# Substitutions in a nanobody against a Nitrospira STAS/SEC14 domain-containing protein

The target was a STAS/SEC14 domain-containing protein from Nitrospira.

Target sequence: MSYNLKVIPISEFLRSDVTGVVDLKASRELLKGLIEICAKENLDRILIDGREASSSASTVDVWTLANDLGTLGLSRDYRVAVLNRPKDDFDRMAFLELCATNRGYQLRAFRGFEEAFTWLTAGDEVGE

Starting nanobody (VHH), numbered sequentially along the chain: EVQLQASGGGFVQPGGSLRLSCAASGSGFSTLAIGWFRQAPGKEREFVSAISSGSSPKSYYADSVKGRFTISRDNSKNTVYLQMNSLRAEDTATYYCAPLKVPPDDDDPDYWGQGTQVTVSS

A model of the two together, with the target as the first chain:
Amino acid sequence: MSYNLKVIPISEFLRSDVTGVVDLKASRELLKGLIEICAKENLDRILIDGREASSSASTVDVWTLANDLGTLGLSRDYRVAVLNRPKDDFDRMAFLELCATNRGYQLRAFRGFEEAFTWLTAGDEVGE
Amino acid sequence: EVQLQASGGGFVQPGGSLRLSCAASGSGFSTLAIGWFRQAPGKEREFVSAISSGSSPKSYYADSVKGRFTISRDNSKNTVYLQMNSLRAEDTATYYCAPLKVPPDDDDPDYWGQGTQVTVSS
């Protein structure tokens, strides 16, 4: 398992840039760490930019990850946007989105930054 | 709420085919994402396949069944189907259908029900 993580707090959300190969164990560690930083910084919006990463997680792994979201500290008022470009990685993240949404979590897969940014910031009811 | 019942299992030779059915009663079937899961004796339950809701549902498959199994749904019959082709001995298991929100390690019989037995043997 090898990946690199760059974390950038921006005023409305936490941005994480991920490179390398990410499996289920790394995904759990990544998300848990980002949630802990969000709690410390009083944030509840996360952007995970995995466009320069690849995933070794299976569809079984992503179903397992969705079941673990609450244990990792994710609450249903968080929004997590995940950016992926390779087709297979995007399809697995879209399955994660389906499983997470069925459990009441706000986790979505995107191909582009603009759509992810719009969704992460649209929950400010005064602005939209 | 919706109640799901799996059926259609049986004995089949390697290379054979079976079609499983997951019939729903109650309300909410058309908005529900459904998964097939299987459990062999002494092993943990594993994900097999899933289908989303909506007018253009998307299908998902475990790597071990991709290309051999096909999931589909018929909202007019409140039923999800799993067409299993090119069956192998390792596909022998009790098959369950459940909403995708069921945790993978939950042993609650109310969520999983009885399932339907598939046995692949020569």
């Amino acid at each position: 398992m090898s990946y690199n993580l760059k974390v950038i707090p921006i005023s409305e959300f936490l941005r994480s840039d991920v490179t390398g190969v990410v499996d289920l164990k790394a995904s759990r560690e990544l998300l848990k760490g980002l949630i802990e930083i969000c709690a410390k910084e009083n944030l509840d919006r996360i952007l995970i930019d995995g466009r320069e990463a690849s995933s070794s997680a299976s569809t079984v792994d992503v179903w397992t990850l969705a079941n673990d979201l609450g244990t990792l500290g994710l609450s249903r008022d968080y929004r997590v946007a995940v950016l992926n470009r390779p087709k297979d990685d995007f399809d697995r993240m879209a399955f994660l989105e389906l499983c997470a949404t069925n459990r009441g979590y706000q986790l979505r897969a995107f191909r582009g930054f603009e759509e992810a940014f719009t969704w992460l910031t649209a929950g400010d009811e005064v602005g939209e | 709420e919706v109640q799901l019942q799996a059926s259609g299992g049986g004995f089949v030779q390697p290379g054979g085919s079976l079609r499983l059915s997951c019939a729903a009663s109650g309300s909410g079937f058309s908005t529900l994402a459904i998964g097939w899961f299987r459990q062999a004796p002494g092993k943990e339950r594993e994900f097999v396949s899933a289908i989303s809701s909506g007018s253009s549902p998307k299908s998902y498959y475990a790597d071990s069944v991709k290309g051999r199994f096909t999931i589909s749904r018929d909202n007019s019959k409140n039923t999800v189907y799993l067409q299993m082709n090119s069956l192998r001995a390792e596909d022998t298991a009790t098959y369950y259908c459940a909403p995708l929100k069921v945790p993978p390690d939950d042993d609650d019989p109310d969520y999983w029900g009885q399932g339907t037995q598939v046995t692949v043997s020569s």

All structures and binding outcomes described here were predicted by computation, not measured.

## Leu100 to His

Leu100, in the binder's CDR3, lay against target Leu98 and hydrogen-bonded through its backbone to target Arg103. Substituting His greatly reduced predicted binding. The variant could not be placed reliably on the target, perhaps because the rigid imidazole ring fitted this site poorly. The starting design remained the parent sequence.

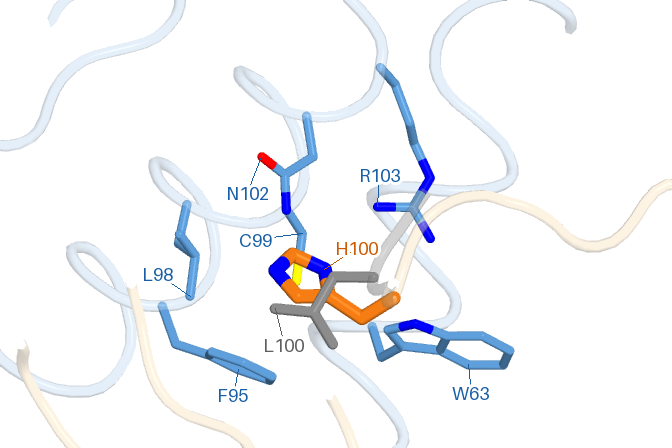
Leu100 to His near target Trp63, Leu98 and Arg103, with the old side chain gray, the new one orange and target residues blue. In every panel, a dashed line is a polar contact in that particular model; some don't hold up in repeat predictions, and the text doesn't count them.

## Pro103 to Tyr and Pro104 to Asp

Two CDR3 prolines were replaced together, Pro103 by Tyr and Pro104 by Asp. Both had touched target Asn67, and Pro104 also met target Trp63. The variant ranked far lower and gave no dependable binding geometry. Losing both prolines may have loosened the loop, although the two effects could not be separated.

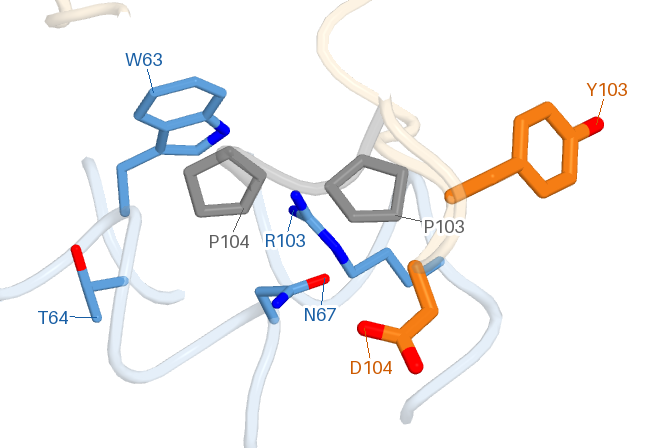
Pro103 to Tyr and Pro104 to Asp, overlaid on the parent's pose beside target Trp63 and Asn67.

## Ala50 to Met

Ala50 in CDR2, which contacted target Phe95, was changed to Met. Computed binding went down. The new contacts were uncertain, but a long side chain may have been hard to accommodate where a methyl group already reached the aromatic ring.

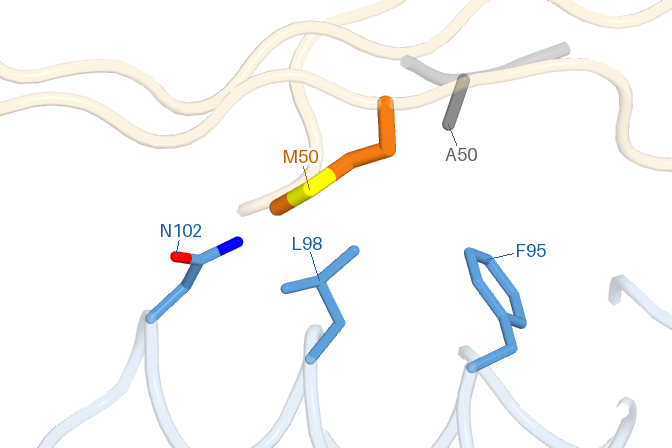
Ala50 to Met, with target Phe95, Leu98 and Asn102.

## Ala50 to Phe

The same alanine beside target Phe95 was next replaced by Phe. This was computed to be highly unfavorable, and no convincing complex emerged. Together with the Met variant, it suggested that position 50 had little room for bulk, even when that bulk was hydrophobic.

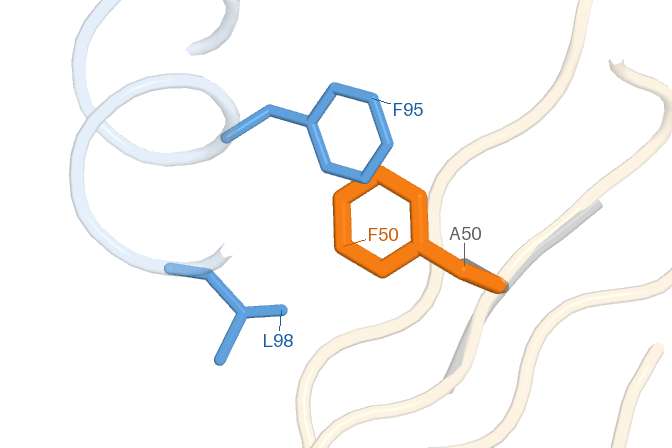
Ala50 to Phe, superimposed on the parent's pose with target Phe95 and Leu98.

## Leu100 to Gly and Val102 to Ile

In CDR3, Gly replaced Leu100, the partner of target Leu98 and Arg103, while Ile replaced Val102, which only grazed target Trp63 and Arg103. Predicted binding fell sharply, leaving the binder's position unresolved. Glycine removes the side chain and frees the backbone, either of which could have been costly, but Ile102 may also have contributed.

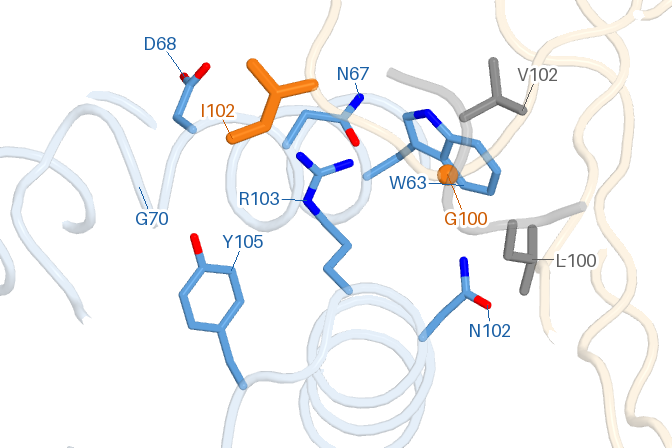
Leu100 to Gly and Val102 to Ile, with target Trp63, Asn67, Asn102 and Arg103.

## Pro104 to Leu

Binder Pro104, resting against target Trp63 and Asn67, was changed on its own to Leu. The modelled interface deteriorated severely, and no reliable contacts could be assigned. In this parent sequence, the proline ring may have helped hold CDR3 in a shape that met the target.

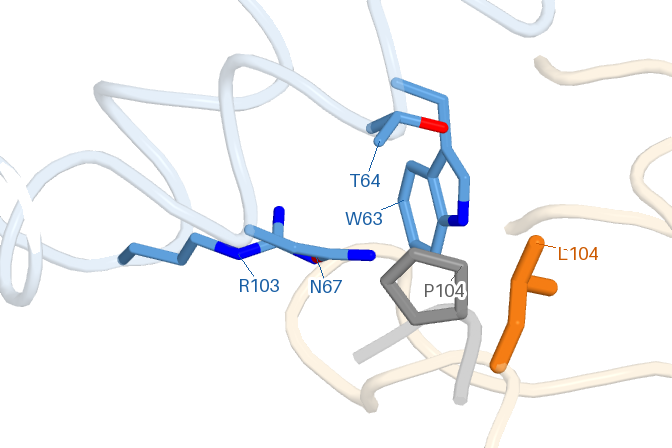
Pro104 to Leu, with target Trp63, Thr64, Asn67 and Arg103.

## Pro104 to Val

Valine, closer to proline in size, was then placed at binder position 104, next to target Trp63 and Asn67. It ranked far below the parent sequence, without a well-defined complex. Excess length alone therefore seemed an unlikely explanation, and a reliance on proline's geometry in this background remained plausible.

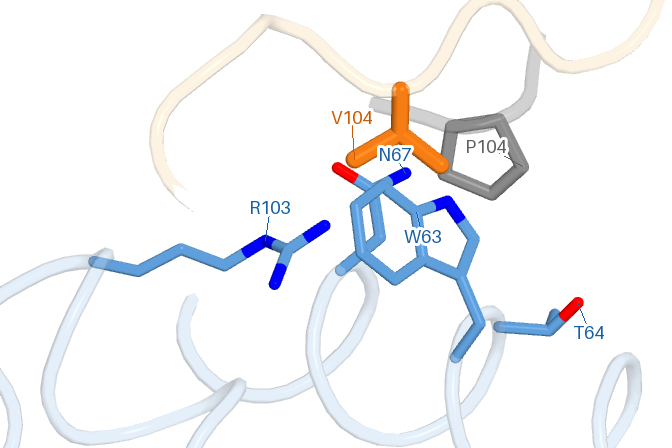
Pro104 to Val beside target Trp63, Thr64 and Asn67.

## Leu100 to Glu

Binder Leu100, with its side chain on target Leu98 and its backbone bonded to target Arg103, was replaced by Glu. Predicted binding was improved, and the variant became the parent sequence.

Glu100 formed a salt bridge with target Arg103, hydrogen-bonded to target Trp63 and Asn102, and lay against Trp63 and Cys99. Its backbone also bonded to Trp63. Elsewhere, binder Lys101 gained contact with target Arg103, while binder Pro103 lost target Asn67 and framework Trp112 lost target Trp63. A carboxylate can both pair with arginine and accept hydrogen bonds from indole and amide groups, which probably outweighed the lost packing.

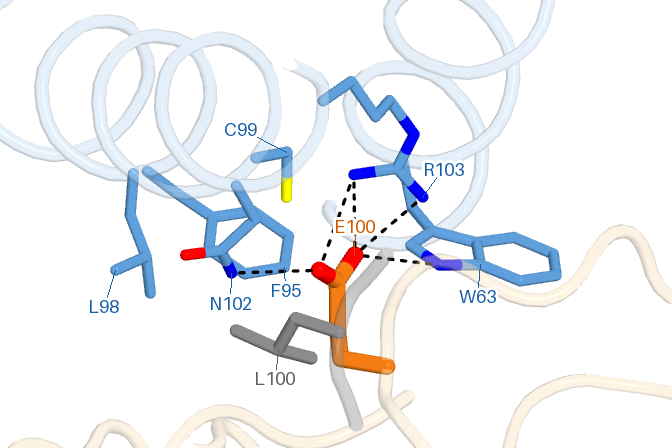
Leu100 to Glu among target Trp63, Leu98, Cys99, Asn102 and Arg103.

## Ala33 to Thr

Ala33 in CDR1, which made only marginal contact with target Asn102, was changed to Thr. Computed binding went up substantially, and Thr33 was carried forward with Glu100. The new residue hydrogen-bonded to Asn102. Its short, hydroxyl-bearing side chain apparently supplied another polar partner for an amide that binder Glu100 already engaged.

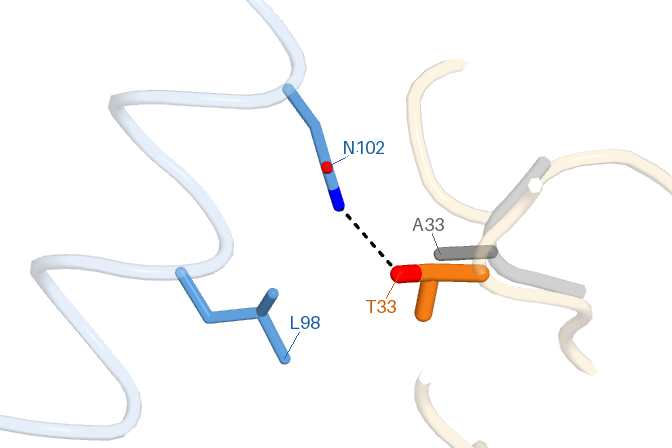
Ala33 to Thr, with target Leu98 and Asn102.

## Pro104 to Met

In the updated parent sequence, Met replaced Pro104, which now touched target Trp63 alone. Predicted binding was essentially unchanged, and proline was retained. Met104 kept the contact with Trp63. The contrast with Leu and Val could have reflected methionine's flexibility, or a weaker dependence on proline once Glu100 and Thr33 anchored the binder.

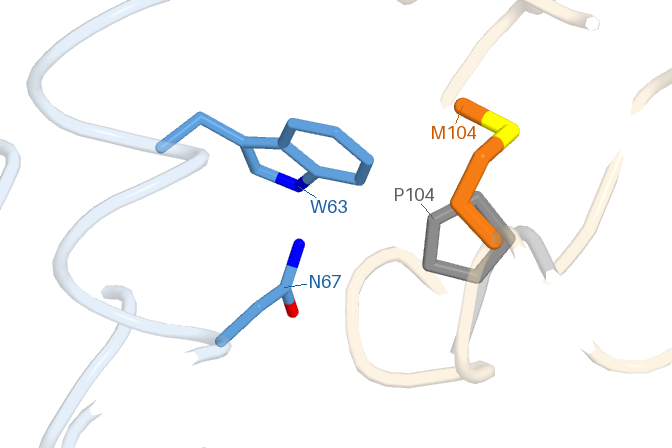
Pro104 to Met, with target Trp63 and Asn67.

## Glu100 to Gln

Gln was substituted for binder Glu100, which paired with target Arg103, hydrogen-bonded to target Trp63 and Asn102, and touched target Cys99. The change was computed to be strongly unfavorable, and no trustworthy arrangement of the complex was found. Because glutamine keeps nearly the same shape and can still hydrogen-bond, the result pointed to the negative charge as the important feature.

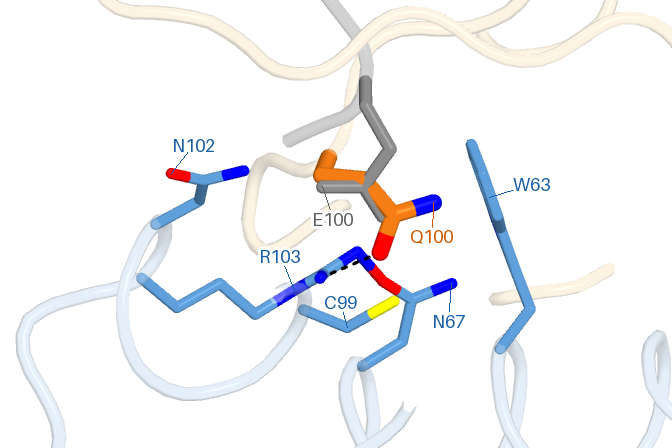
Glu100 to Gln, with target Trp63, Cys99, Asn102 and Arg103.

## Glu100 to His

The binder's Glu100, set among target Trp63, Cys99, Asn102 and Arg103, was next changed to His. The variant ranked much lower and had no settled placement. Although polar, histidine presumably could not reproduce the carboxylate's hydrogen bonds or its attraction to Arg103.

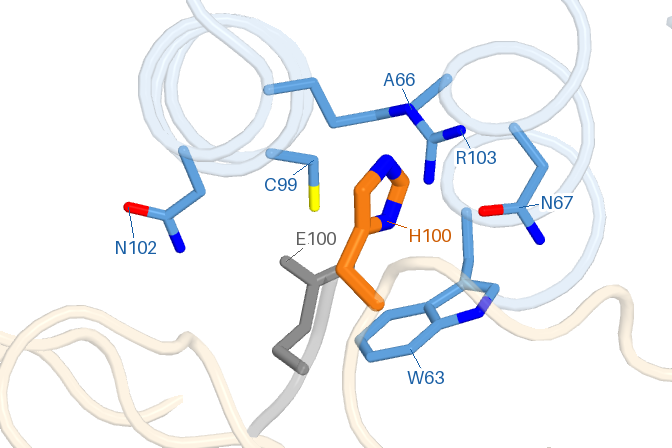
Glu100 to His near target Trp63, Asn67, Asn102 and Arg103.

## Ser52 to Asn and Glu100 to Ala

Ser52 in CDR2, which contacted target Leu98, became Asn, and Glu100, the salt-bridge partner of target Arg103, became Ala. Computed binding dropped steeply, with no credible model of the complex. Removal of the carboxylate could have been enough to explain this, so the effect of Asn52 remained unknown.

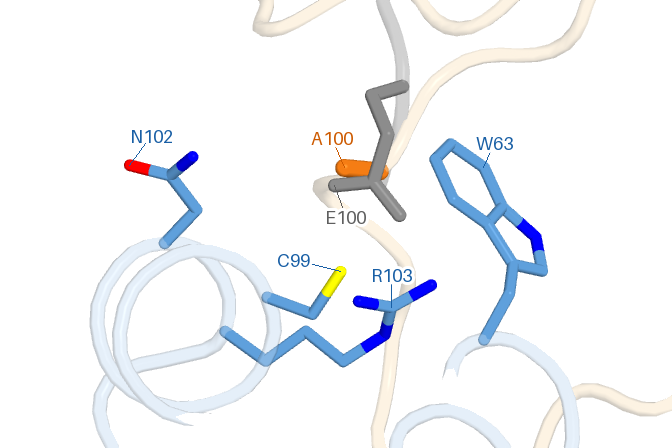
Glu100 to Ala, with target Trp63, Cys99, Asn102 and Arg103.

## Thr33 to Gly and Ser52 to Thr

This variant replaced binder Thr33, hydrogen-bonded to target Asn102, with Gly, and binder Ser52, adjoining target Leu98, with Thr. The modelled interface deteriorated markedly, and the binding orientation became uncertain. Loss of the Thr33 hydroxyl was a likely cause, though crowding by the added methyl group at position 52 could not be excluded.

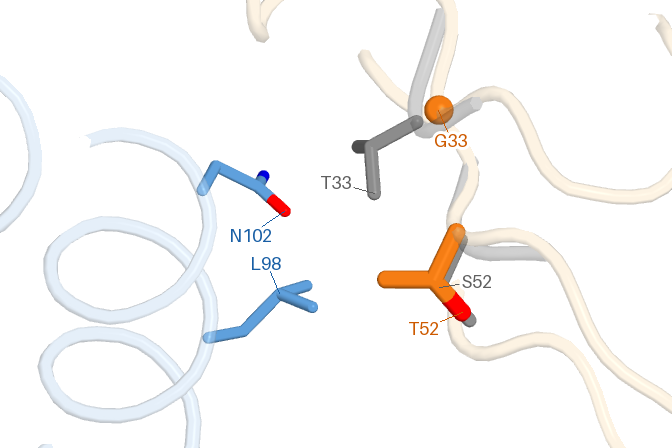
Thr33 to Gly and Ser52 to Thr, overlaid on the parent's pose with target Leu98 and Asn102.

## Thr33 to Ile

Binder Thr33 was exchanged for Ile, a similarly branched but nonpolar residue, at the site of its hydrogen bond to target Asn102. Predicted binding was reduced. Ile33 made packing contacts with target Leu98 and Asn102, but the hydrogen bond was gone. The added nonpolar contact seemed to be worth less than that bond, and Thr33 stayed.

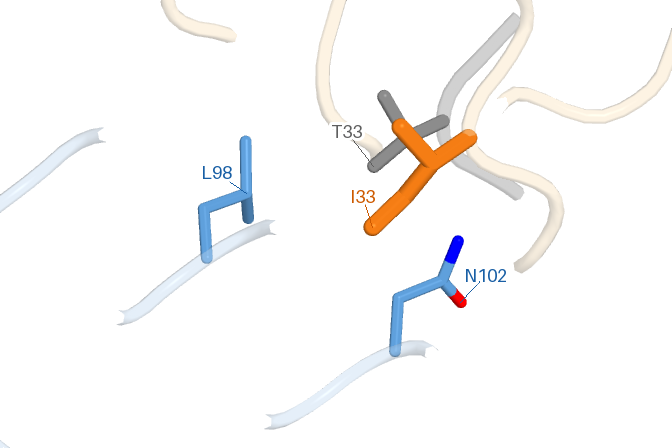
Thr33 to Ile beside target Leu98 and Asn102.

## Lys101 to Asn and Pro104 to Ile

In CDR3, Asn replaced Lys101, which lay along target Asn102 and Arg103, and Ile replaced Pro104, which met target Trp63. The variant ranked higher, and both substitutions entered the parent sequence.

Asn101 preserved the lysine's contacts and added a hydrogen bond to the backbone of target Asn102, while Ile104 remained against Trp63. The new bond, the removal of a positive charge near Arg103, or the fit of isoleucine on the indole could each have helped. Neither substitution was examined alone, so the gain belonged to the pair.

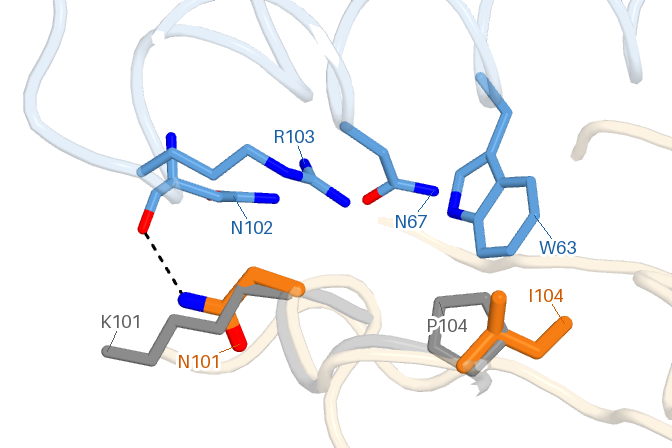
Lys101 to Asn and Pro104 to Ile, with target Trp63, Asn67, Asn102 and Arg103.

## Ser52 to Phe

Ser52, the small CDR2 residue against target Leu98, was changed to Phe. Predicted binding was greatly reduced, and the binder could not be positioned with confidence. Although leucine is a natural partner for a hydrophobic group, the phenyl ring was probably too large for the space available.

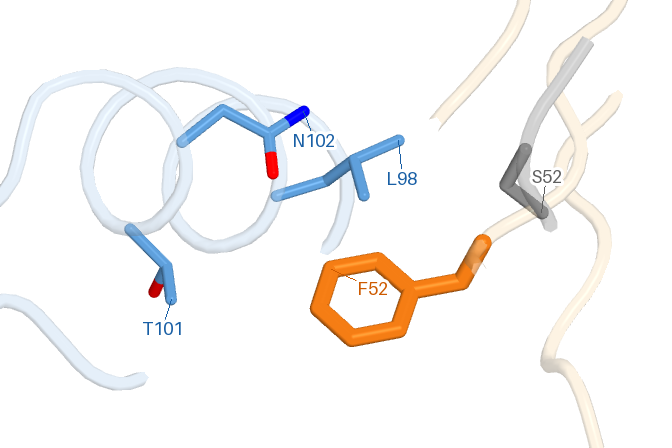
Ser52 to Phe, with target Leu98, Thr101 and Asn102.

## Glu100 to Met

Met replaced binder Glu100, which contacted target Trp63, Cys99 and Asn102 and held target Arg103 through both a salt bridge and a backbone hydrogen bond. Computed binding went down by a wide margin, and no reliable complex was obtained. A flexible, uncharged chain of similar reach apparently could not stand in for the carboxylate, consistent with the Gln variant.

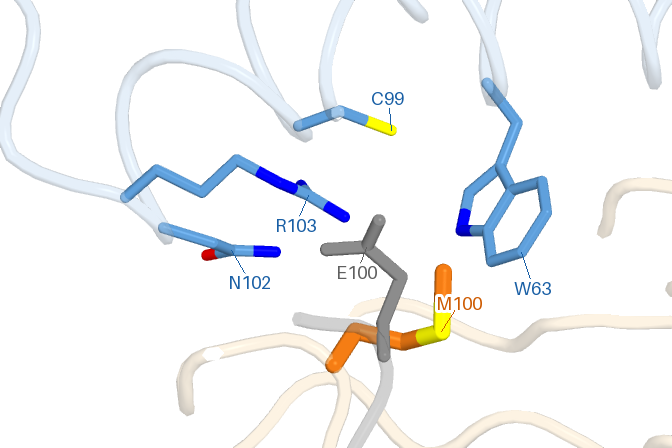
Glu100 to Met, superimposed on the parent's pose with target Trp63, Cys99, Asn102 and Arg103.

## The final design and what the predictions favored

The best design combined Ala33 to Thr, Leu100 to Glu, Lys101 to Asn and Pro104 to Ile. It ranked far higher than the starting nanobody, and its interface was predicted with confidence.

Final sequence: EVQLQASGGGFVQPGGSLRLSCAASGSGFSTLTIGWFRQAPGKEREFVSAISSGSSPKSYYADSVKGRFTISRDNSKNTVYLQMNSLRAEDTATYYCAPENVPIDDDDPDYWGQGTQVTVSS

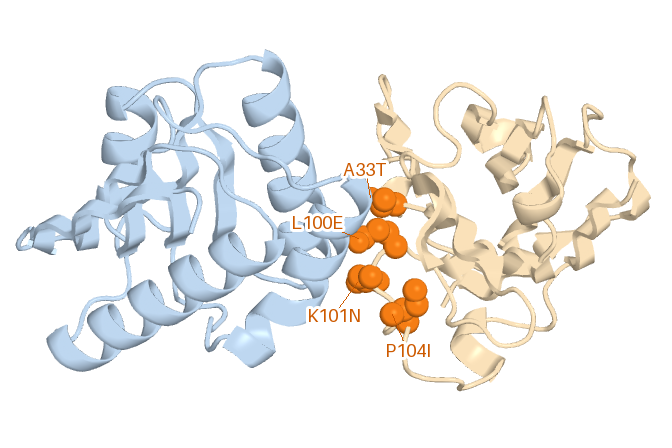
The whole final complex, with the target pale blue, the binder pale orange and side chains that differ from the start shown as orange spheres.

The predictions favored a binder that met this largely helical site with a polar center and aromatic packing beside it. At the center, position 100 called for glutamate, which paired with target Arg103 and hydrogen-bonded to target Trp63 and Asn102. Target Asn102 was further engaged by short polar side chains on the binder: Thr33, preferred over Ala and Ile, and Asn101, which bonded to its backbone and was favored jointly with Ile104.

The framework supplied the aromatic contacts, though none was tested by substitution. Binder Phe37 met target Trp63, binder Phe47 met target Thr59, Trp63 and Phe95, and binder Tyr60 met target Phe95 and Leu98. The backbone of binder Tyr61 also hydrogen-bonded to target Thr59. Position 104 suited a nonpolar residue against Trp63, but its tolerance may have depended on context: Leu and Val were highly unfavorable in the starting design, whereas Met and Ile were accommodated after Glu100 and Thr33 were in place.

The predictions argued against replacing Glu100 with an uncharged residue, removing the hydroxyl at position 33, or adding bulk at positions 50 and 52, where the small Ala and Ser remained the preferred residues near target Phe95 and Leu98.